Designing a nanobody against a DUF5615 protein

A phenylalanine on a strand offers its flat, hydrophobic ring at a site that also takes in helices and polar loops. It belongs to our target, a DUF5615 domain-containing protein from Cyanobacteriota.

Target sequence: MSAIRLYIDEDSMDKDLIRALRARNVDVITVLETETEGQLDEEQLNLATSQNRVLYSHNIADFCQLHTEFIAEGKTHAGIALLSQDYSIGEQLRAILGLIATKTAEEMQNQLEFLSKYLRNG

Starting nanobody: QVQLVESGGALVQPGGSLRLSCAASGFNFRYNYLRWYRQAPGKEREWVAGMVPAANYISYEDSVKGRFTISRDDARNTVYLQMNSLKPEDTAVYYCNVVDRRDYWGQGTQVTVSS

Predicted starting complex, target first:
Amino acid sequence: MSAIRLYIDEDSMDKDLIRALRARNVDVITVLETETEGQLDEEQLNLATSQNRVLYSHNIADFCQLHTEFIAEGKTHAGIALLSQDYSIGEQLRAILGLIATKTAEEMQNQLEFLSKYLRNG
Amino acid sequence: QVQLVESGGALVQPGGSLRLSCAASGFNFRYNYLRWYRQAPGKEREWVAGMVPAANYISYEDSVKGRFTISRDDARNTVYLQMNSLKPEDTAVYYCNVVDRRDYWGQGTQVTVSS
């Protein structure tokens, strides 16, 4: 049973969020590549998965589509955590910490999680 | 531009049924996270149900599970909430929500359950 470790996609990274997460001892990395296109989304998910990290993104529609395709094709991933970009950095931090407090890395395998539930917004 | 228009709210007796509709325009919602929320007077807005149509992902708040059904019509870009066995505590303004990086909200439709 392992604690969740995070991968934040390039379109969703924010220096203040990353700093706040690391100050709370959350193991988080960001995309190592500079590209932001749809092909990059699958590459990012595969990279996060290879490192046993849950991918965090604001790109809800694209990652919902990618998740759907993975499941239909029998592919696996280490988990996808999604949250609208309309939340403040403080709210995003609380939502991520809520996920980490509630779920293990193993429970996130092949799962799609909407983090608004940890802000009582389903 | 994204628009969401709820309809179908009405006054009904306890035990009754209603079907709410949310007509969406300005996007293709096949992969979006679609939700219904409600807000009773003096209370915070609360999540009721959600779905991602193409992923067959459907979830419900515990108090409506088994009574409410979320569904969609892809050809009409419309989300539905079928509400059965209605109770006075279901009285609220019901809001449709779509997420596409950002949240979009309708104006709401009033449901009143009263004897």
């Amino acid at each position: 049973m392992s604690a969740i470790r995070l991968y934040i996609d390039e379109d969703s990274m924010d220096k203040d969020l990353i700093r706040a997460l690391r100050a709370r001892n959350v193991d988080v990395i960001t995309v190592l590549e500079t590209e932001t296109e749809g092909q990059l989304d699958e590459e990012q998910l595969n990279l996060a998965t290879s490192q046993n990290r849950v991918l965090y993104s604001h790109n809800i529609a694209d990652f919902c589509q990618l998740h759907t395709e993975f499941i239909a094709e029998g592919k696996t991933h280490a988990g996808i955590a999604l949250l609208s970009q309309d939340y403040s950095i403080g709210e995003q931090l609380r939502a991520i910490l809520g996920l980490i407090a509630t779920k293990t890395a193993e429970e996130m395998q092949n799962q799609l999680e909407f983090l608004s539930k940890y802000l009582r917004n389903g | 531009q994204v628009q969401l228009v709820e309809s179908g709210g009405a006054l009904v007796q306890p035990g009754g049924s209603l079907r709410l509709s949310c007509a969406a325009s300005g996007f293709n919602f096949r992969y979006n996270y679609l939700r219904w929320y409600r807000q009773a007077p003096g209370k915070e807005r609360e999540w009721v149900a959600g779905m991602v149509p193409a992923a067959n992902y459907i979830s419900y708040e515990d108090s409506v599970k088994g009574r409410f059904t979320i569904s969609r019509d892809d050809a009409r870009n419309t989300v539905y909430l079928q509400m059965n066995s209605l109770k006075p505590e279901d009285t609220a303004v019901y809001y449709c929500n779509v997420v596409d990086r950002r949240d979009y909200w309708g104006q709401g439709t009033q449901v009143t359950v009263s004897s």

That phenylalanine is target F114, and at the start the binder's Y33, V52 and Y57 rest against it. The binder's third recognition loop, CDR3, runs along the target loop at S84, Q85 and D86. Numbering is sequential along each chain and follows no antibody scheme.

Every structure and effect on binding here is a computed estimate, presumably reasonable but not measured. Each variant puts mutations into the parent, the best nanobody so far, and replaces it only if the calculation favors the change.

1. What happens with R102→G + D103→Y in CDR3? Result: the variant is predicted to bind far more weakly. In the parent, R102 forms a salt bridge with target D86, and D103 hydrogen-bonds to target S84. The variant has no reliable placement on the target, so we can only infer that removing these polar side chains loosens the loop's hold.

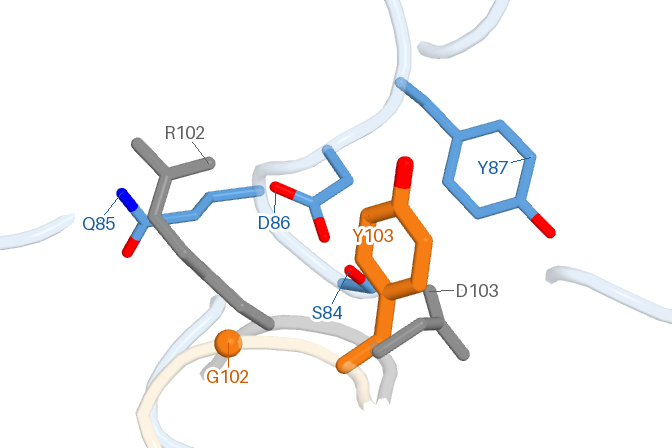
Binder R102→G + D103→Y on the parent's pose, with old side chains gray, new ones orange, and target S84, Q85, D86 and Y87 blue. The close-ups each come from a single predicted structure, whose polar contacts are dashed; the discussion ignores those that don't recur across predictions.

2. How does Y33→F + R102→F + D103→S fare? Result: it is strongly disfavored by the calculation. Phenylalanine keeps a ring at CDR1 position 33 but lacks the hydroxyl that bonds to the backbone of target G122. At 102 it has no charge to pair with target D86. Either loss could matter, though the new contacts are uncertain.

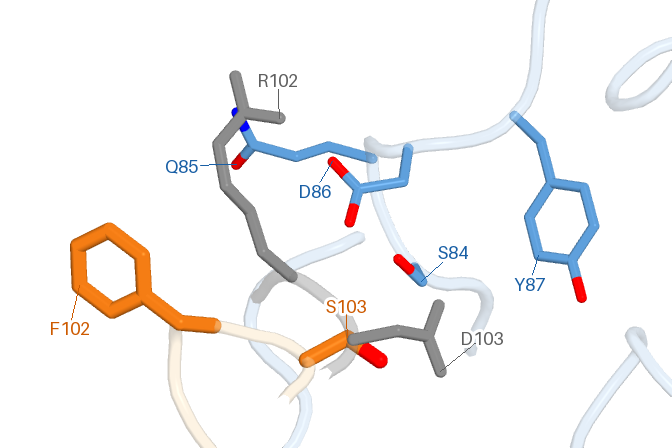
Binder R102→F + D103→S, overlaid on the parent's pose beside target S84 through Y87.

3. What does R35→N + D100→N do, replacing charges in CDR1 and CDR3 with amides? Result: it is predicted to stabilize the complex and becomes the parent. R35 hydrogen-bonds to target S116, N121 and G122, whereas N35 makes no lasting contact. Binder Y33, Y37 and W47 also lose contacts with the target's tail. D100 grazes target A61, and N100 brushes H58, I60 and S84 as well. These contacts do not explain the gain, but they suggest that holding the tail is optional.

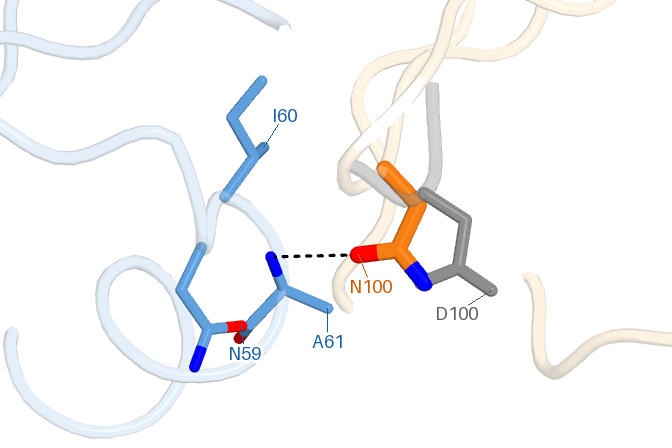
Binder D100→N beside target N59, I60 and A61.

4. What follows from R30→Q + N35→R + N100→D? Result: this is a much poorer predicted binder. CDR1 position 30 has no stable contact before or after. R35 again bonds to target S116 and the G122 backbone, and binder W47 regains G122, while position 100 stays in only light contact. Renewed contact with the tail is apparently not enough, though R30→Q may share the blame.

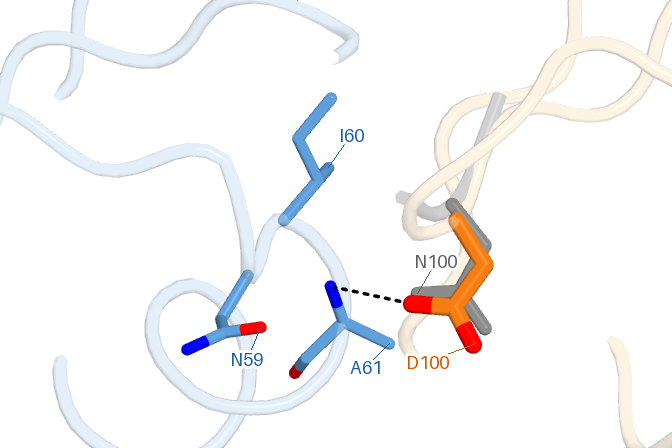
Binder N100→D near target N59, I60 and A61.

5. How does the complex respond to N32→Q + Y33→H + N100→G? Result: it is predicted to be greatly destabilized. The parent's N32 and N100 only skim the target around A61, while Y33 lies against target F114. Histidine offers a smaller, more polar ring, and glycine may make CDR3 too flexible. Without a dependable pose, both remain guesses.

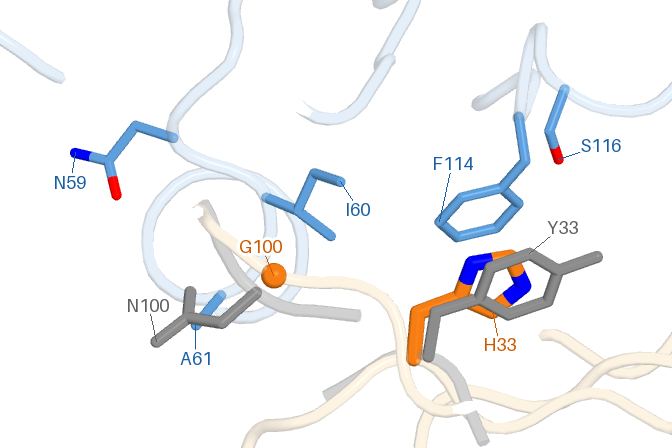
Binder Y33→H + N100→G with target I60, A61 and F114.

6. What about Y31→H + Y33→K + A54→W, across CDR1 and CDR2? Result: predicted binding is far weaker. Y31 covers target A61, C64 and Q65, Y33 meets target F114, and A54 just reaches target T68. The variant cannot be placed with confidence. Both tyrosines give way to more polar residues, which plausibly costs packing, and tryptophan may crowd the helix.

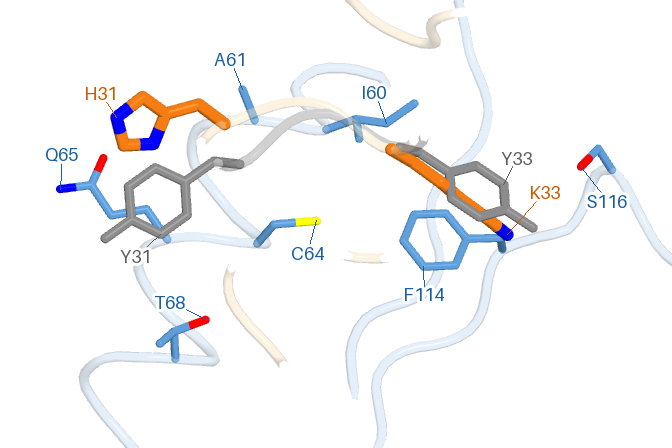
Binder Y31→H + Y33→K on the parent's pose, with target A61, C64, Q65 and F114.

7. Where does Y33→I + A54→Q + D103→W lead? Result: the calculation strongly disfavors it. Isoleucine is hydrophobic but has no flat face for target F114. Glutamine adds length near target T68, and tryptophan replaces the small acid bonded to target S84. Poor fit is a reasonable suspicion, although no trustworthy structure emerges to check it.

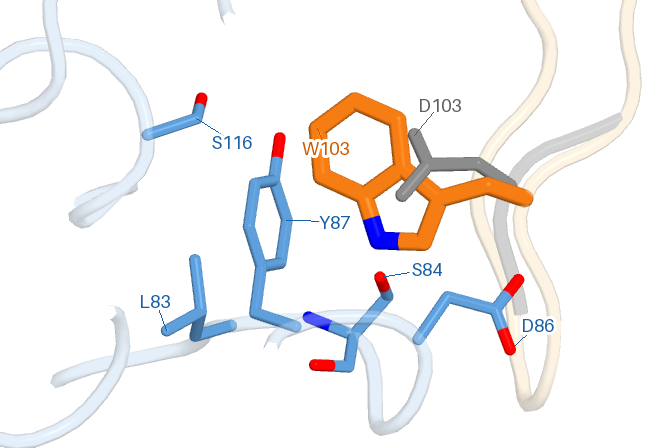
Binder D103→W, superimposed on the parent's pose near target S84, D86 and Y87.

8. What would you expect from Y31→S + R101→N + R102→W? Result: a far poorer predicted binder. In the parent, CDR3's R101 pairs with target D11 and hydrogen-bonds to Q85, while R102 pairs with target D86. The variant's arrangement is unresolved, but losing both positive charges near these acids, along with the ring at 31, probably strips away much of the interface.

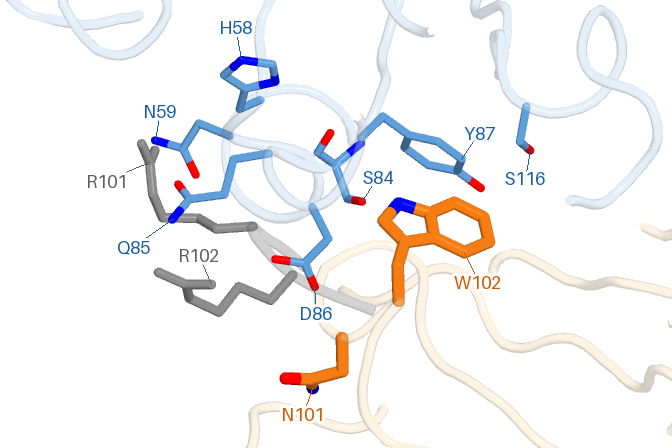
Binder R101→N + R102→W on the parent's pose, among target H58, N59, Q85 and D86.

9. How do the charge changes Y31→E + Y57→E + D103→R play out? Result: they are predicted to destabilize the complex severely. D103 sits near the like charge of target D86, so arginine there might seem helpful. However, glutamates replace the rings lying on the target helix and, from CDR2, on target F114. Burying those charges is probably costly, though no clear pose separates the effects.

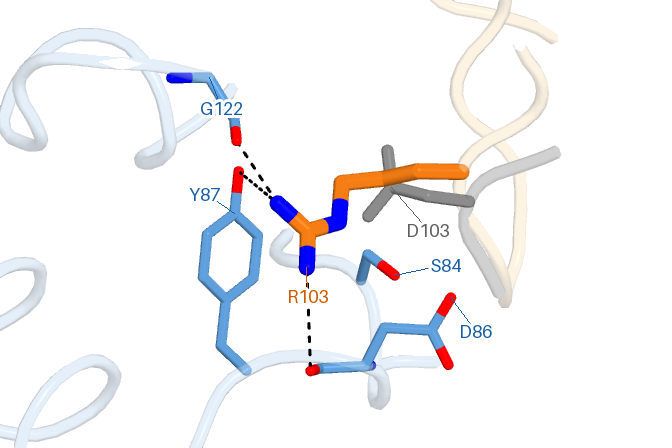
Binder D103→R with target S84, D86 and Y87.

10. What comes of A54→G + N100→D + D103→E? Result: the variant is predicted to bind more tightly, and all three mutations carry forward. Position 54 still only grazes target T68. D100 goes beyond the light touch of N100, bonding to the backbone of target I60 and A61. E103 gives up the hydrogen bond to target S84 but packs against S84 and Y87 and bonds to Y87, plausibly thanks to its extra length. Binder R101 also gains contacts with target S84 and Q85. No single mutation can claim the gain.

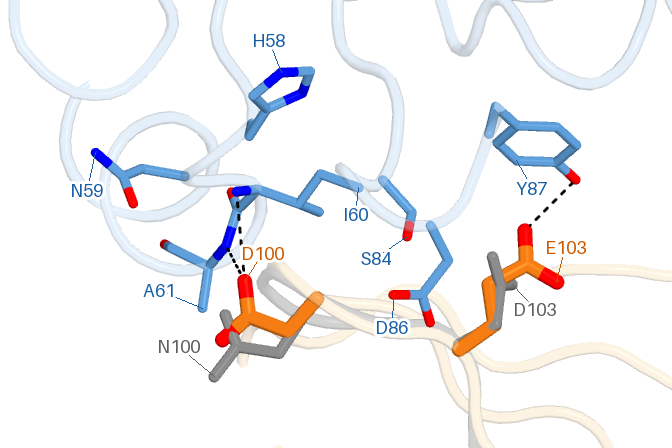
Binder N100→D + D103→E with target I60, A61, S84 and Y87.

11. How does Y33→S + R101→K + E103→V compare? Result: it is expected to bind much more weakly. Serine removes a ring from target F114, and valine's side chain cannot hydrogen-bond to target Y87. Lysine keeps the charge at 101 but probably cannot match arginine's spread of bonds to target D11, N59 and Q85. The variant's own contacts are too uncertain to read.

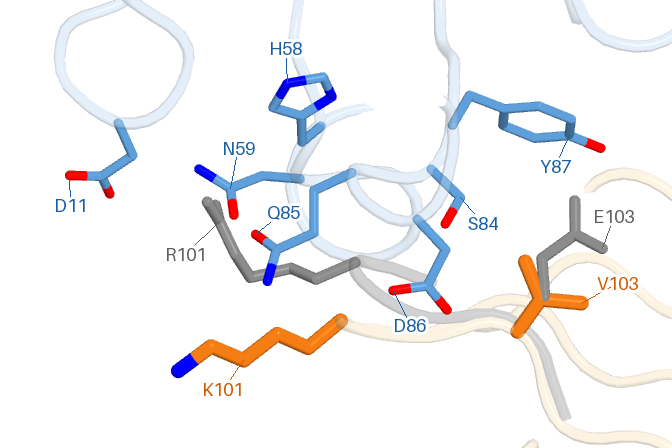
Binder R101→K + E103→V, laid over the parent's pose with target D11, N59, Q85 and Y87.

12. What is the effect of Y31→V + R101→H + R102→N? Result: the variant is heavily disfavored by the calculation. Y31 now spans target A61, C64, Q65 and T68, a stretch valine is probably too small to cover. Histidine and asparagine lack the reach and dependable charge of the arginines facing target D11 and D86. No convincing pose shows which loss matters most.

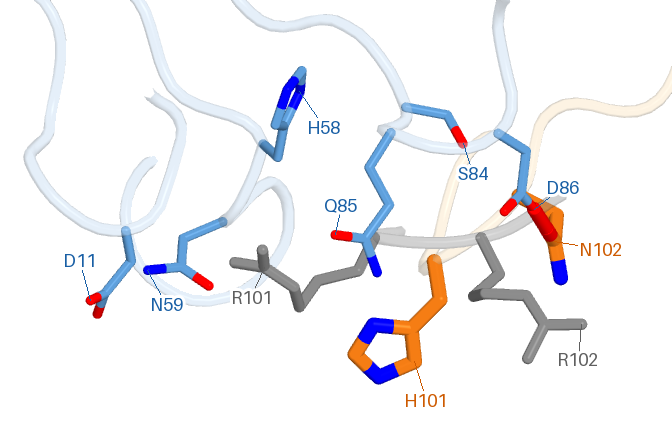
Binder R101→H + R102→N near target D11, N59, Q85 and D86.

13. Which way does A55→N + D100→R + R101→V move the design? Result: toward far weaker predicted binding. CDR2's A55 has only glancing contacts, whereas D100 accepts hydrogen bonds from the backbone of target I60 and A61. Arginine's side chain is a donor and is unlikely to take over that job, while valine at 101 has no polar tip. The binding mode is uncertain, so this is inference.

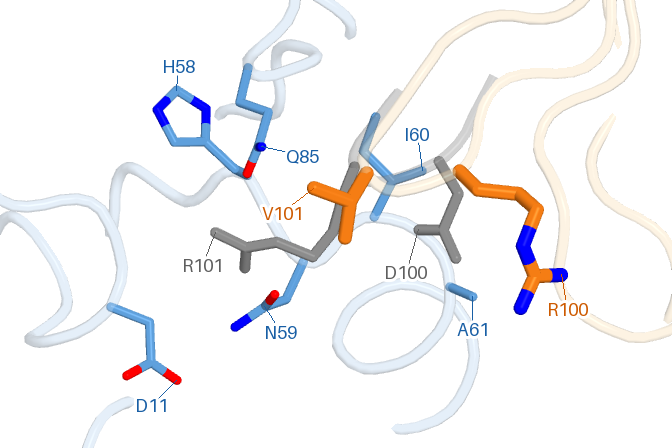
Binder D100→R + R101→V with target D11, I60, A61 and Q85.

14. What does the calculation make of N35→Q + Y57→M + R101→H? Result: it strongly disfavors the variant. Q35 gains a hydrogen bond to target R120, and M57 leans on target L112 where Y57 meets F114. H101 keeps the backbone bonds and the contact with target N59, but loses arginine's side-chain bonds to target D11 and Q85. Binder Y31 also loses target C64 and T68. The new contacts seem too little to cover the losses.

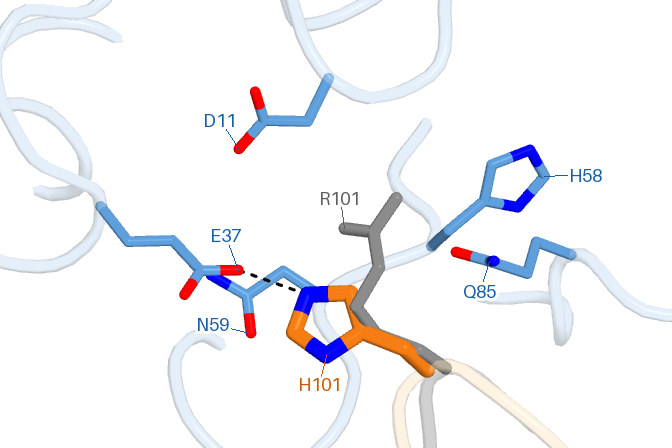
Binder R101→H among target D11, H58, N59 and Q85.

15. How does N32→Y + P53→A + D100→N turn out? Result: it is a better predicted binder and becomes the parent. Y32 packs against target A61, which N32 only brushes. CDR2 position 53 has no lasting contact either way. N100 keeps the bonds to the backbone of target I60 and A61, suggesting they need no negative charge. Binder R101 and E103 lose contacts with target S84. The added packing may help, but this variant does not isolate it.

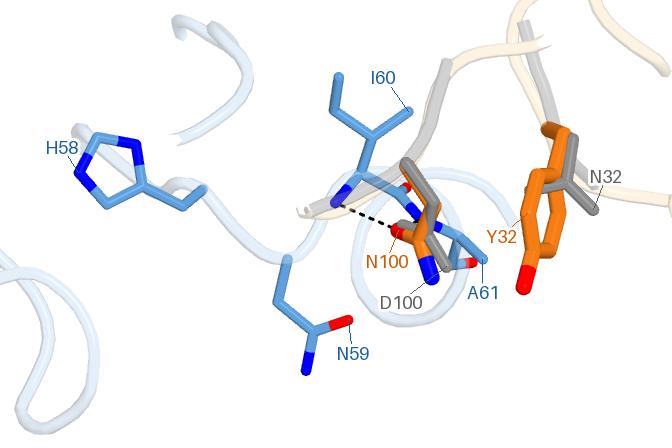
Binder N32→Y + D100→N beside target H58 through A61.

16. What happens when CDR3 takes N100→Q + R102→S? Result: the complex is predicted to be much less stable. Glutamine has the same amide on a longer arm, yet loses the bonds to target I60 and A61, suggesting that length matters. S102 hydrogen-bonds to target Q85 and D86 but gives up arginine's packing and salt bridge. Contacts with target S84 return, apparently without compensating.

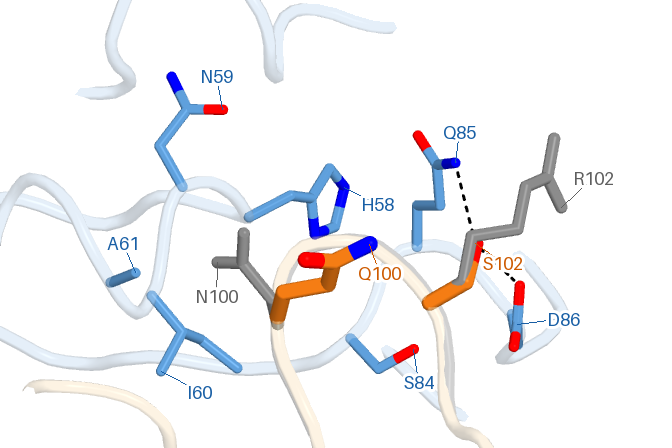
Binder N100→Q + R102→S with target I60, A61, Q85 and D86.

17. And when CDR1 takes Y31→P + Y32→K + Y33→F? Result: the variant is predicted to bind far more weakly. It removes the rings lying on the target helix around A61, along with the Y33 hydroxyl that now bonds to target R120. Proline may also distort the loop, though no reliable pose is available to show this.

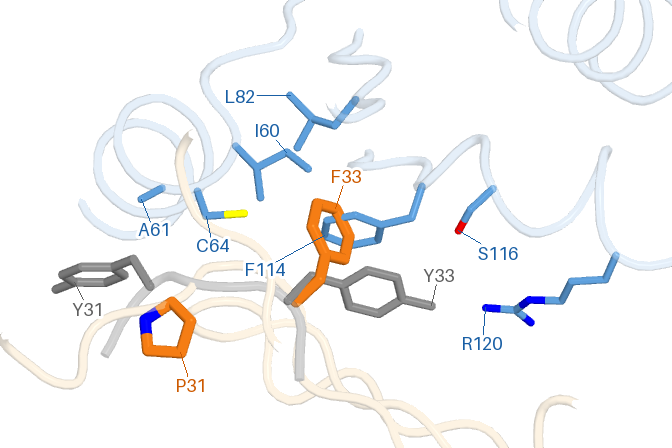
Binder Y31→P + Y33→F on the parent's pose, with target A61, C64, F114 and R120.

18. How do the nonpolar replacements Y32→L + N100→A perform? Result: they make a much poorer predicted binder. L32 still rests on target A61, but A100 cannot bond to the backbone of target I60 and A61 and keeps only faint contacts. Those missing bonds are the likelier cause, although losing the ring at 32 may contribute.

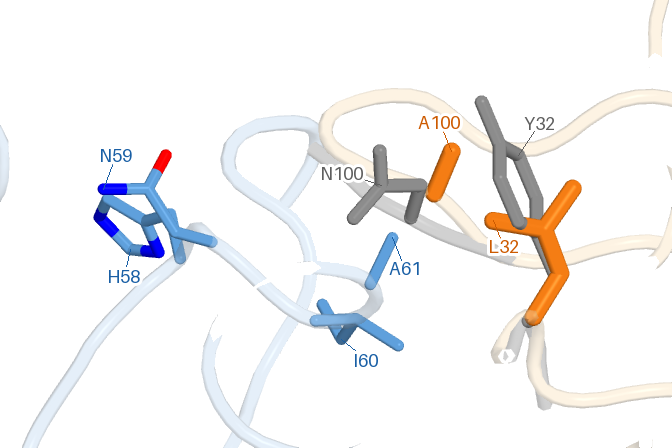
Binder Y32→L + N100→A near target H58 through A61.

19. What does Y31→K + A55→V + R101→H bring? Result: it is predicted to destabilize the complex greatly. A55 hardly reaches target H67, while Y31 lies along the target helix and R101 engages target H58, N59 and Q85. The variant has no well-defined placement, but replacing the broad ring and the long arginine seems more consequential than enlarging the alanine.

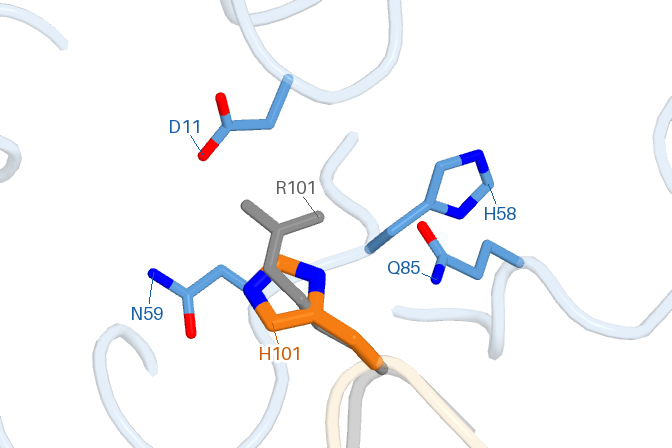
Binder R101→H with target D11, H58, N59 and Q85.

The best design overall is variant 15, a far better predicted binder than the start, with a confidently modelled interface. It differs from the start by N32→Y + R35→N + P53→A + A54→G + D100→N + D103→E.

Final nanobody: QVQLVESGGALVQPGGSLRLSCAASGFNFRYYYLNWYRQAPGKEREWVAGMVAGANYISYEDSVKGRFTISRDDARNTVYLQMNSLKPEDTAVYYCNVVNRREYWGQGTQVTVSS

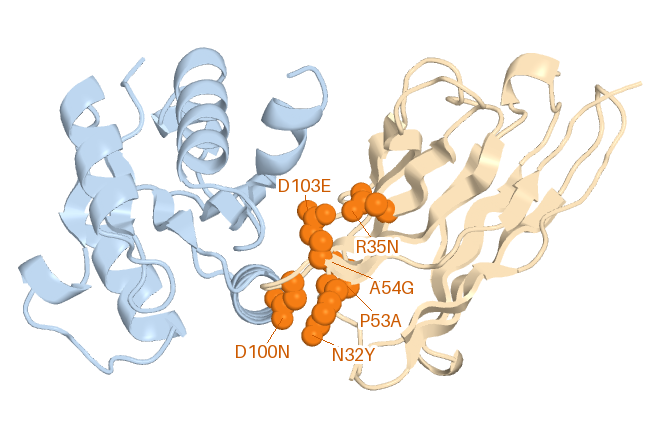
The final complex, with the target pale blue, the binder pale orange and side chains that differ from the start as orange spheres.

What does this target want from a binder? The predictions favor aromatic cover for its helix and strand. Binder Y31 lies along target A61, C64, Q65 and T68, with Y32 joining it at A61. Binder Y33 and Y57, helped by V52, gather around target F114.

In CDR3 they favor polar side chains of suitable length, next to V99 resting on target I60. Position 100 suits a short hydrogen-bond acceptor facing the backbone of target I60 and A61, and both asparagine and aspartate appear in favored variants. Arginine at 101 reaches target H58, N59 and Q85, arginine at 102 pairs with target D86, and glutamate at 103 reaches target Y87.

The calculation disfavors every variant that replaces binder Y31, Y33, Y57, R101 or R102, or that puts a longer or much smaller residue at 100. Gripping the target's tail through binder R35 appears unnecessary. Because the mutations always come in groups, these preferences are inferred from combinations, and the predictions favor keeping the tyrosines and the polar CDR3 contacts together.